User: The target is an HPt domain-containing protein from Arthrobacter.

Target sequence: MAALPAAAPLVDPAALQDLGVQLDSPAVAKGFARDYTKMWDQRYRSLASALERGDLAGSMDAVLSLKTSSAMVGGLRLAQLAGELEGALRAGDMDHALSLLHDVAERGDETVDELQFSYVLWES

Starting nanobody, numbered sequentially: QVQLQESGGGLVQAGGSLRLSCAASGNISSITIYGWYRQAPGKEREFVAGIRGERTLYADSVKGRFTISRDNAKNTVYLQMNSLKPEDTAVYYCAALLRRSVDAYWGQGTQVTVSS

Folding the sequences together gives this model.
Amino acid sequence: MAALPAAAPLVDPAALQDLGVQLDSPAVAKGFARDYTKMWDQRYRSLASALERGDLAGSMDAVLSLKTSSAMVGGLRLAQLAGELEGALRAGDMDHALSLLHDVAERGDETVDELQFSYVLWES
Amino acid sequence: QVQLQESGGGLVQAGGSLRLSCAASGNISSITIYGWYRQAPGKEREFVAGIRGERTLYADSVKGRFTISRDNAKNTVYLQMNSLKPEDTAVYYCAALLRRSVDAYWGQGTQVTVSS
């Protein structure tokens, strides 16, 4: 189950440092990374459930939240994938949106594992 | 539950080297990350080095001088410390994180003293 990224990391390590500077609080940025790591399984489950129910509004809310929060923690690949899912939802293509769930799960798992290594380890 | 036991600490002159070991035992199959931390007298504990698989991460103060490595067959993590300075004097702790865990298991620590 190890991440198998290209030469570049799955998580941009500078993103949470930049967030800490923007918020004038490194501790808040670290807390954000910690919360993101803890909440990932529930976040994914909520998105998948909304898509499976055909709940367009709930799916869109979940996808936009995923896109924004992933970008903030430096999860660029996951944020890009969330953008693809957003596009599918805006086009009304629920089958395409559902087809992306496996990739979302894989990229999310990899992102959270990397985030744990890059930020939670520091906070420990 | 996981147990960590550090060893290899001691007294060394500045410029010298030491190798710390951290042996993990118990329910170790879920450990994904090992780290080394240190705490000097009167200071807060600080991160030194971490390892996940082949990936490593170092604090700026030790980069280029310290190397973390792992022997999966022995469930042991090492910290090779070269070019030691008096400011490296501290109790060194091994830590382990399970997948997705935000709380670490800790060893009891091993004293490293670098004399000038």
């Amino acid at each position: 189950m190890a991440a198998l990224p290209a030469a570049a990391p799955l998580v941009d390590p500078a993103a949470l440092q930049d967030l800490g500077v923007q918020l004038d609080s490194p501790a808040v940025a670290k807390g954000f990374a910690r919360d993101y790591t803890k909440m990932w399984d529930q976040r994914y489950r909520s998105l998948a459930s909304a898509l499976e129910r055909g709940d367009l509004a709930g799916s869109m809310d979940a996808v936009l939240s995923l896109k924004t929060s992933s970008a903030m923690v430096g999860g660029l690949r996951l944020a890009q994938l969330a953008g693809e899912l957003e596009g599918a939802l805006r086009a009304g293509d629920m089958d395409h949106a559902l087809s992306l769930l496996h990739d979302v799960a894989e990229r999310g798992d990899e992102t959270v594992d990397e985030l744990q290594f890059s930020y939670v380890l520091w906070e420990s | 539950q996981v147990q960590l036991q550090e060893s290899g600490g001691g007294l060394v002159q500045a410029g010298g080297s030491l190798r710390l070991s951290c042996a993990a035992s118990g329910n170790i199959s879920s450990i994904t990350i090992y780290g080394w931390y240190r705490q000097a007298p009167g200071k807060e504990r600080e991160f030194v080095a971490g390892i996940r698989g082949e990936r490593t991460l170092y604090a700026d103060s030790v980069k280029g001088r310290f190397t973390i490595s792992r022997d999966n067959a022995k469930n042991t993590v090492y910290l090779q410390m070269n070019s030691l300075k008096p400011e490296d004097t501290a109790v060194y702790y091994c830590a382990a994180l399970l997948r997705r865990s935000v709380d670490a298991y800790w060893g009891q620590g091993t004293q490293v003293t670098v004399s000038s």

Model: All structures and binding effects here are predicted by computation, not measured in a laboratory.

User: How does the nanobody fare with L to V at position 57 and D to Q at position 103?

Model: L57 in CDR2 rests on target F117, and D103 in CDR3 forms a salt bridge with target R34. The mutant shows a large predicted loss and has no reliable pose. Shortening the leucine and removing the charge could each contribute.

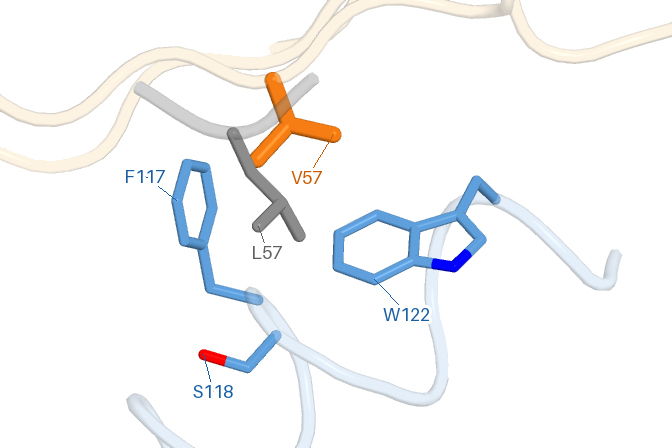
L to V at position 57 near target F117, with the old side chain gray, the new one orange and target residues blue. Here and below, any dashes link polar atoms that lie close in one sampled model; the text goes by what most predictions agree on, which may be fewer bonds.

User: What about I to V at position 51, L to T at 98 and S to Y at 101?

Model: I51 grazes target F117, while L98 and S101 hydrogen-bond to target Q116 through their backbones. This comes out behind in the prediction. Its pose is uncertain, so the contacts offer no explanation.

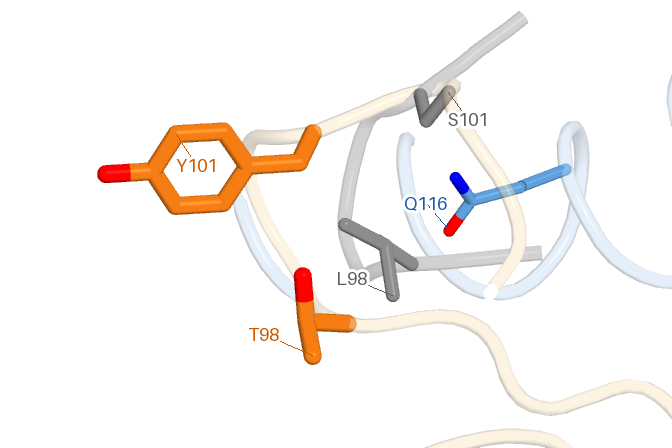
S to Y at position 101 and L to T at 98, near target Q116.

User: And G to L at position 50, L to M at 57 and R to V at 99?

Model: G50 brushes target F117 and L121, L57 lies against F117, and R99 skims target D109, D113 and Q116. The predicted loss is large, with no dependable pose. Leucine may crowd the space glycine leaves, though no substitution is isolated.

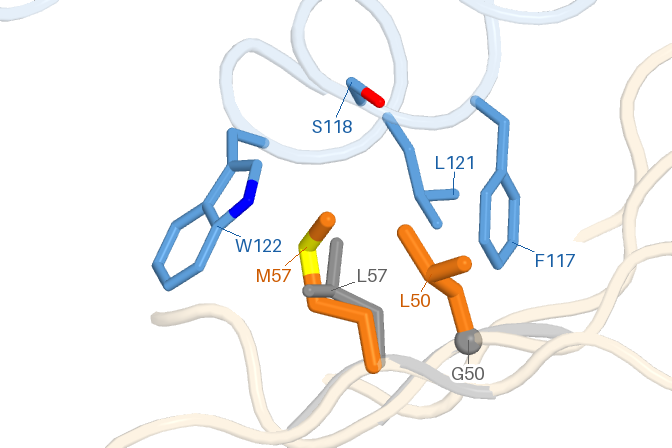
L to M at position 57 and G to L at 50, overlaid on the starting pose near target F117 and L121.

User: Suppose we take I to L at position 51, L to R at 97 and L to G at 98?

Model: I51 hardly reaches target F117, L97 packs against target L121, and L98's backbone bonds to target Q116. The result is a predicted loss without a settled pose. A charge may suit L121's nonpolar surface poorly, and glycine may loosen CDR3.

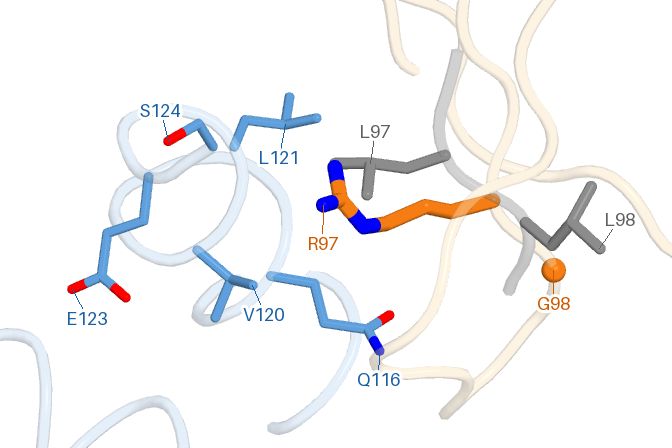
L to R at position 97 and L to G at 98, near target Q116 and L121.

User: What happens with R to N at position 52 and R to D at 55?

Model: Both arginines lean on target F117. R52 also hydrogen-bonds to the backbone of target D113, and R55 pairs with target E114. The mutant falls far behind in the prediction and cannot be placed reliably. Removing both positive charges beside this acidic patch is a plausible cause.

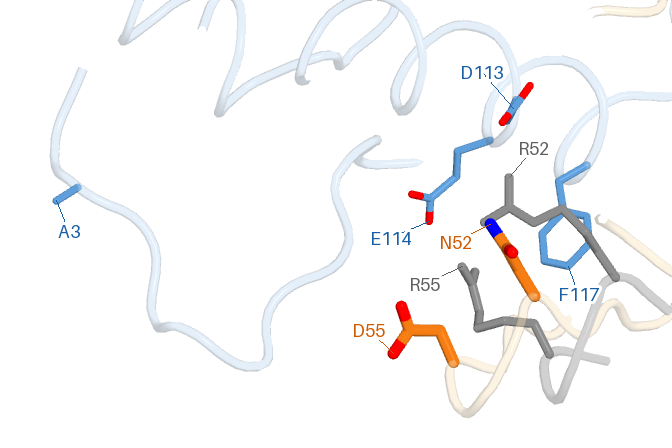
R to N at position 52 and R to D at 55, near target D113, E114 and F117.

User: How about I to T at position 51, R to L at 52 and L to T at 57?

Model: All three touch target F117, I51 only faintly, and R52 bonds to target D113's backbone. This gives a predicted loss. The F117 contacts survive, but leucine cannot make that hydrogen bond. CDR3 also loses backbone bonds to target Q116 and R34, suggesting that the effect spreads.

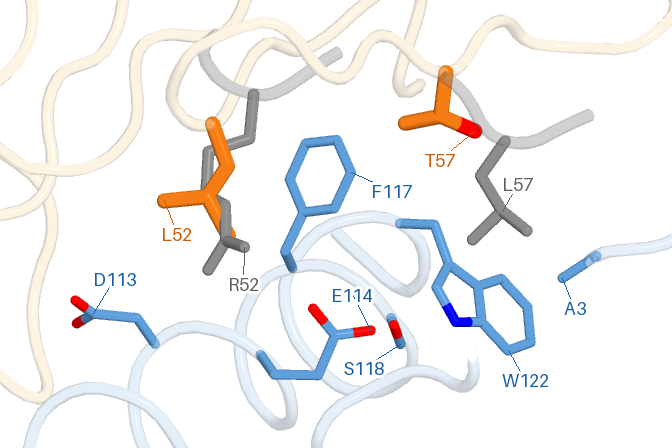
R to L at position 52 and L to T at 57, near target D113 and F117.

User: What if R to L at position 52 comes with R to S at 55?

Model: In the current lead, still the starting design, these arginines engage target D113, E114 and F117. The pair comes out behind in the prediction. Both replacements still meet F117, but the D113 hydrogen bond and E114 salt bridge vanish, as does L98's bond to target Q116. Packing alone seems insufficient here.

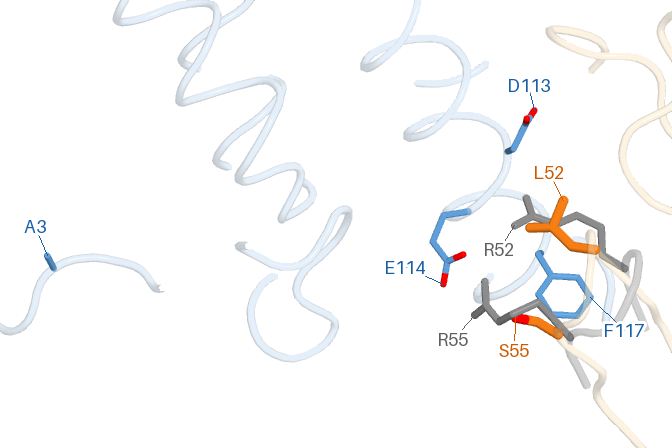
R to L at position 52 and R to S at 55, near target D113, E114 and F117.

User: And R to Y at position 100 with V to I at 102?

Model: In CDR3, R100 forms salt bridges with target D41, D109 and D113. V102 nestles among target R34, T37, K38 and V120. A large predicted loss follows, with no trustworthy pose. Tyrosine probably cannot replace a positive charge among those aspartates, though isoleucine may contribute.

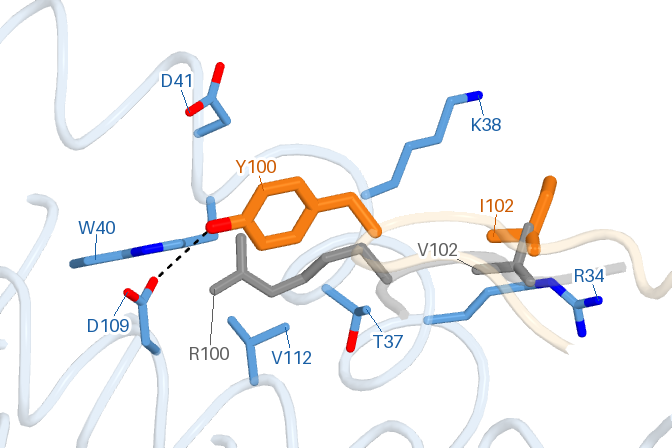
R to Y at position 100 and V to I at 102, near target R34, D41 and D109.

User: What do L to R at position 98 and S to E at 101 do?

Model: Both original residues bond to target Q116 through their backbones. The mutant comes out ahead in the prediction and becomes the current lead. Those bonds persist, since they need no particular side chain, while framework W106 loses contact with target S124. The contacts do not explain the gain.

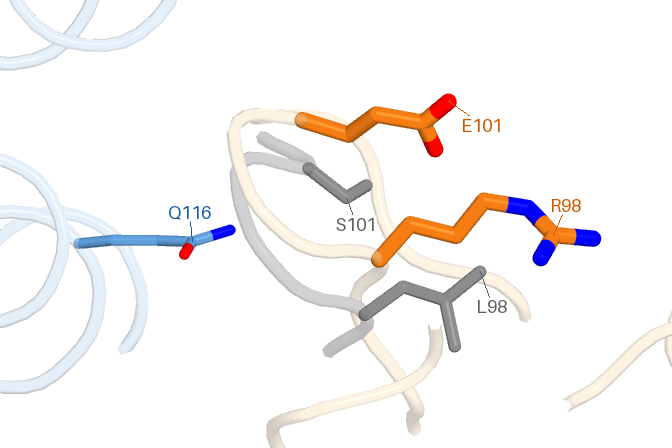
S to E at position 101 and L to R at 98, near target Q116.

User: How about L to M at position 97 and A to L at 104?

Model: L97 sits on target L121, and A104 has no consistent target contact. This brings a predicted gain, and both substitutions carry forward. M97 reaches target Q116 and V120 as well as L121, and L104 meets target S124. The broader packing likely outweighs a lost salt bridge between R99 and target D113.

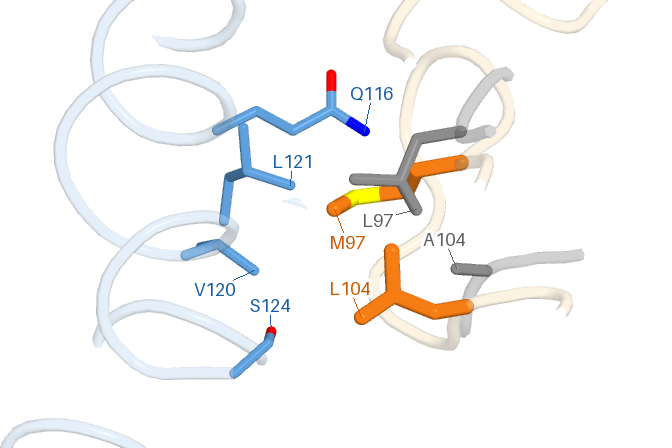
L to M at position 97 and A to L at 104, near target Q116, V120, L121 and S124.

User: What about I to F at position 33, G to S at 50 and R to N at 55?

Model: I33 in CDR1 fits against target Q116, F117 and L121, G50 brushes the latter two, and R55 pairs with target E114. The prediction puts this far behind the current lead, with its pose unresolved. Larger residues at 33 or 50 may crowd the hydrophobic patch.

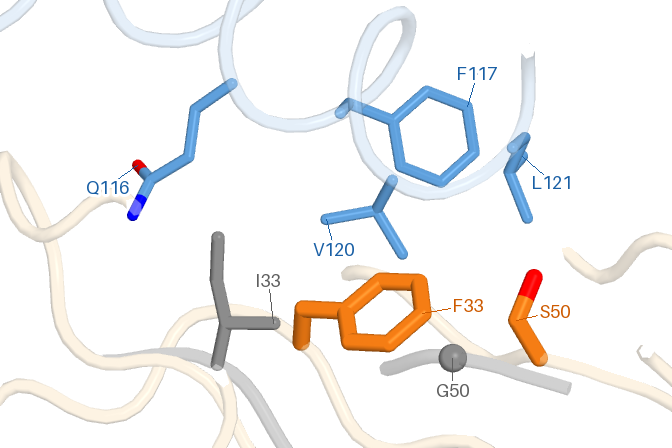
I to F at position 33 and G to S at 50, near target F117 and L121.

User: And R to F at position 52 with R to E at 100?

Model: Both arginines now form salt bridges with target D113, and R100 also with target D41 and D109. The predicted loss is large, and no convincing pose emerges. Glutamate would likely repel those aspartates, while phenylalanine offers them no charge.

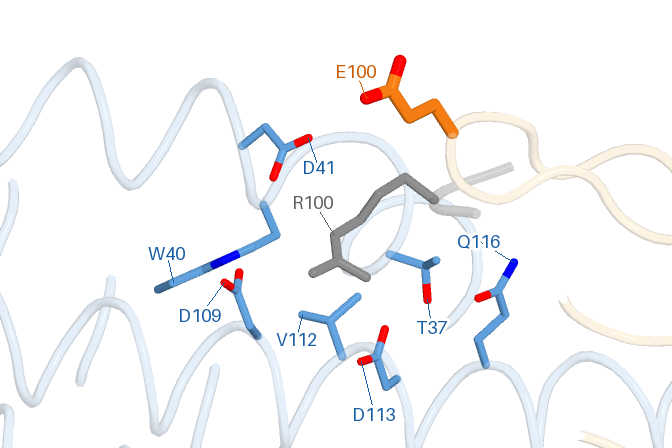
R to E at position 100, overlaid on the current lead's pose near target D41, D109 and D113.

User: Suppose we take T to V at position 32, R to K at 52 and Y to T at 58?

Model: T32 grazes target Q116 and Y58 grazes target W122, while R52 holds target D113 by a salt bridge and a hydrogen bond. This comes out behind in the prediction. V32 and T58 remain marginal. K52 keeps the salt bridge but loses the bond to D113's backbone, hinting that charge alone cannot replace arginine.

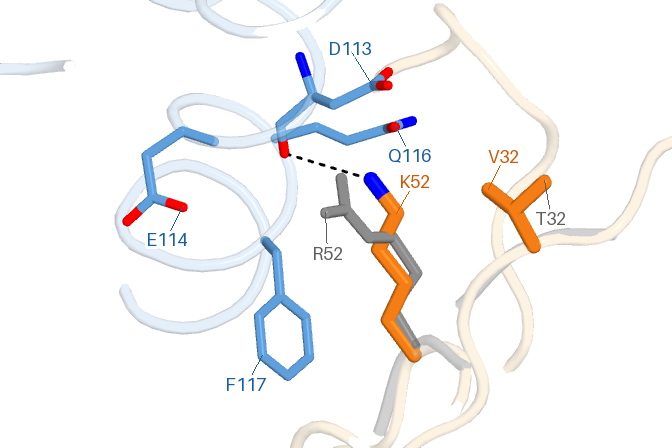
R to K at position 52 and T to V at 32, near target D113 and Q116.

User: What happens with R to Y at position 52, T to W at 56 and V to E at 102?

Model: R52 grips target D113, T56 skims target F117, and V102 lies among target R34, T37, K38 and V120. The mutant suffers a large predicted loss and lacks a reliable pose. Losing R52 may matter, as may putting a charge into V102's packed site.

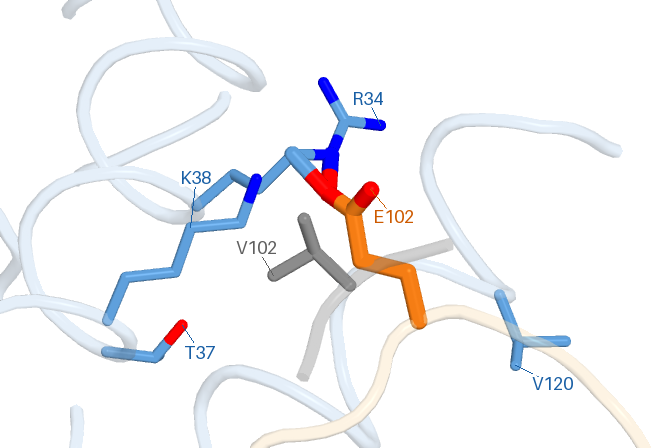
V to E at position 102, near target R34, T37, K38 and V120.

User: How about R to Y at position 100 and D to T at 103?

Model: R100 pairs with target D41, D109 and D113, and D103 with target R34. This lands far behind in the prediction. Y100 packs against target W40, D41, D109 and V112 and hydrogen-bonds to D109, while T103 makes no lasting contact. Tyrosine fits but apparently cannot make up for the salt bridges lost at both positions.

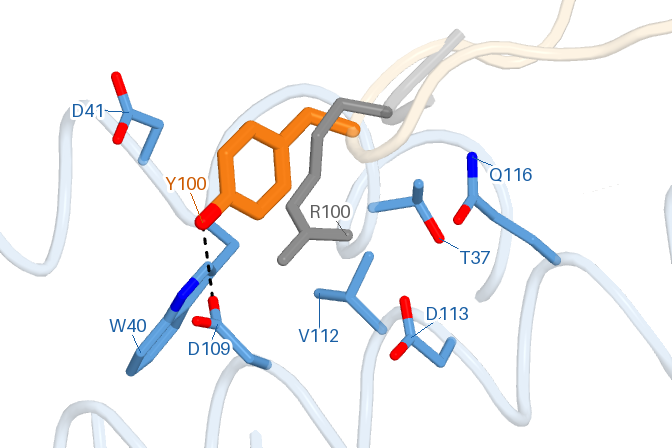
R to Y at position 100, near target W40, D41, D109 and V112.

User: And T to L at position 32, E to D at 54 and R to D at 55?

Model: T32 grazes target Q116, E54 has no steady contact, and R55 meets target E114 and F117. This yields a predicted gain and becomes the current lead. L32 packs against target D113 and Q116, D54 stays free, and D55 still touches F117. R52 takes over the E114 salt bridge, R99 regains D113, and R100 adds a backbone bond to Q116. Added packing and rearranged charge pairs may both help. The earlier loss with D55 therefore probably reflects the accompanying replacement of R52.

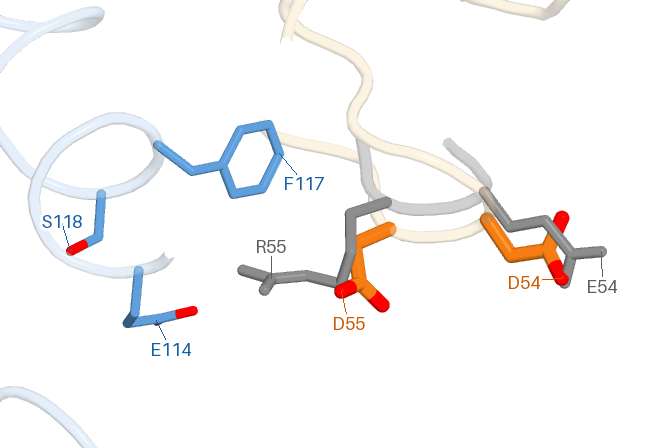
R to D at position 55 and E to D at 54, near target E114 and F117.

User: Which design is best overall?

Model: That mutant, which is far ahead of the start in the prediction and has a confidently modelled interface. It carries L32, D54, D55, M97, R98, E101 and L104.

Final sequence: QVQLQESGGGLVQAGGSLRLSCAASGNISSILIYGWYRQAPGKEREFVAGIRGDDTLYADSVKGRFTISRDNAKNTVYLQMNSLKPEDTAVYYCAAMRRREVDLYWGQGTQVTVSS

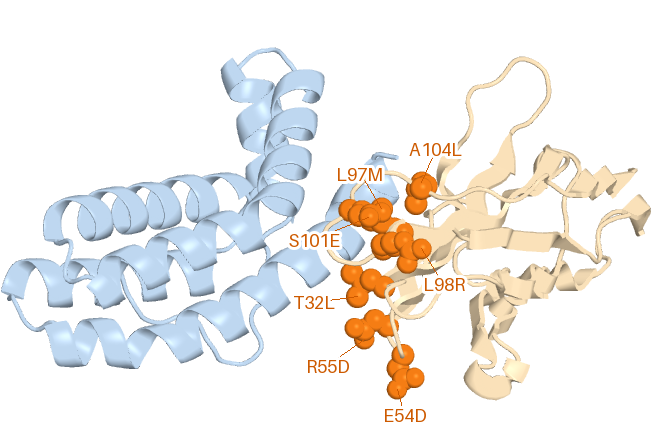
The final complex, with the target pale blue, the binder pale orange and side chains differing from the start as orange spheres.

User: What does this target want from a binder?

Model: The predictions favor arginine at binder positions 52 and 100, facing the target's acidic D41, D109, D113 and E114, and aspartate at 103 opposite target R34. They favor hydrophobic cover over target F117, V120, L121 and W122, supplied by I33, Y37, F47, L57, M97 and V102, with leucines at 32 and 104 extending the packing. Positions 98 and 101 hold target Q116 through their backbones and accept charged side chains, while 55 need not be positive.

The predictions argue against replacing R52, R100 or D103, enlarging I33 or G50, and placing charges at 97 or 102. Because every mutant combines substitutions, each single-position preference remains an inference.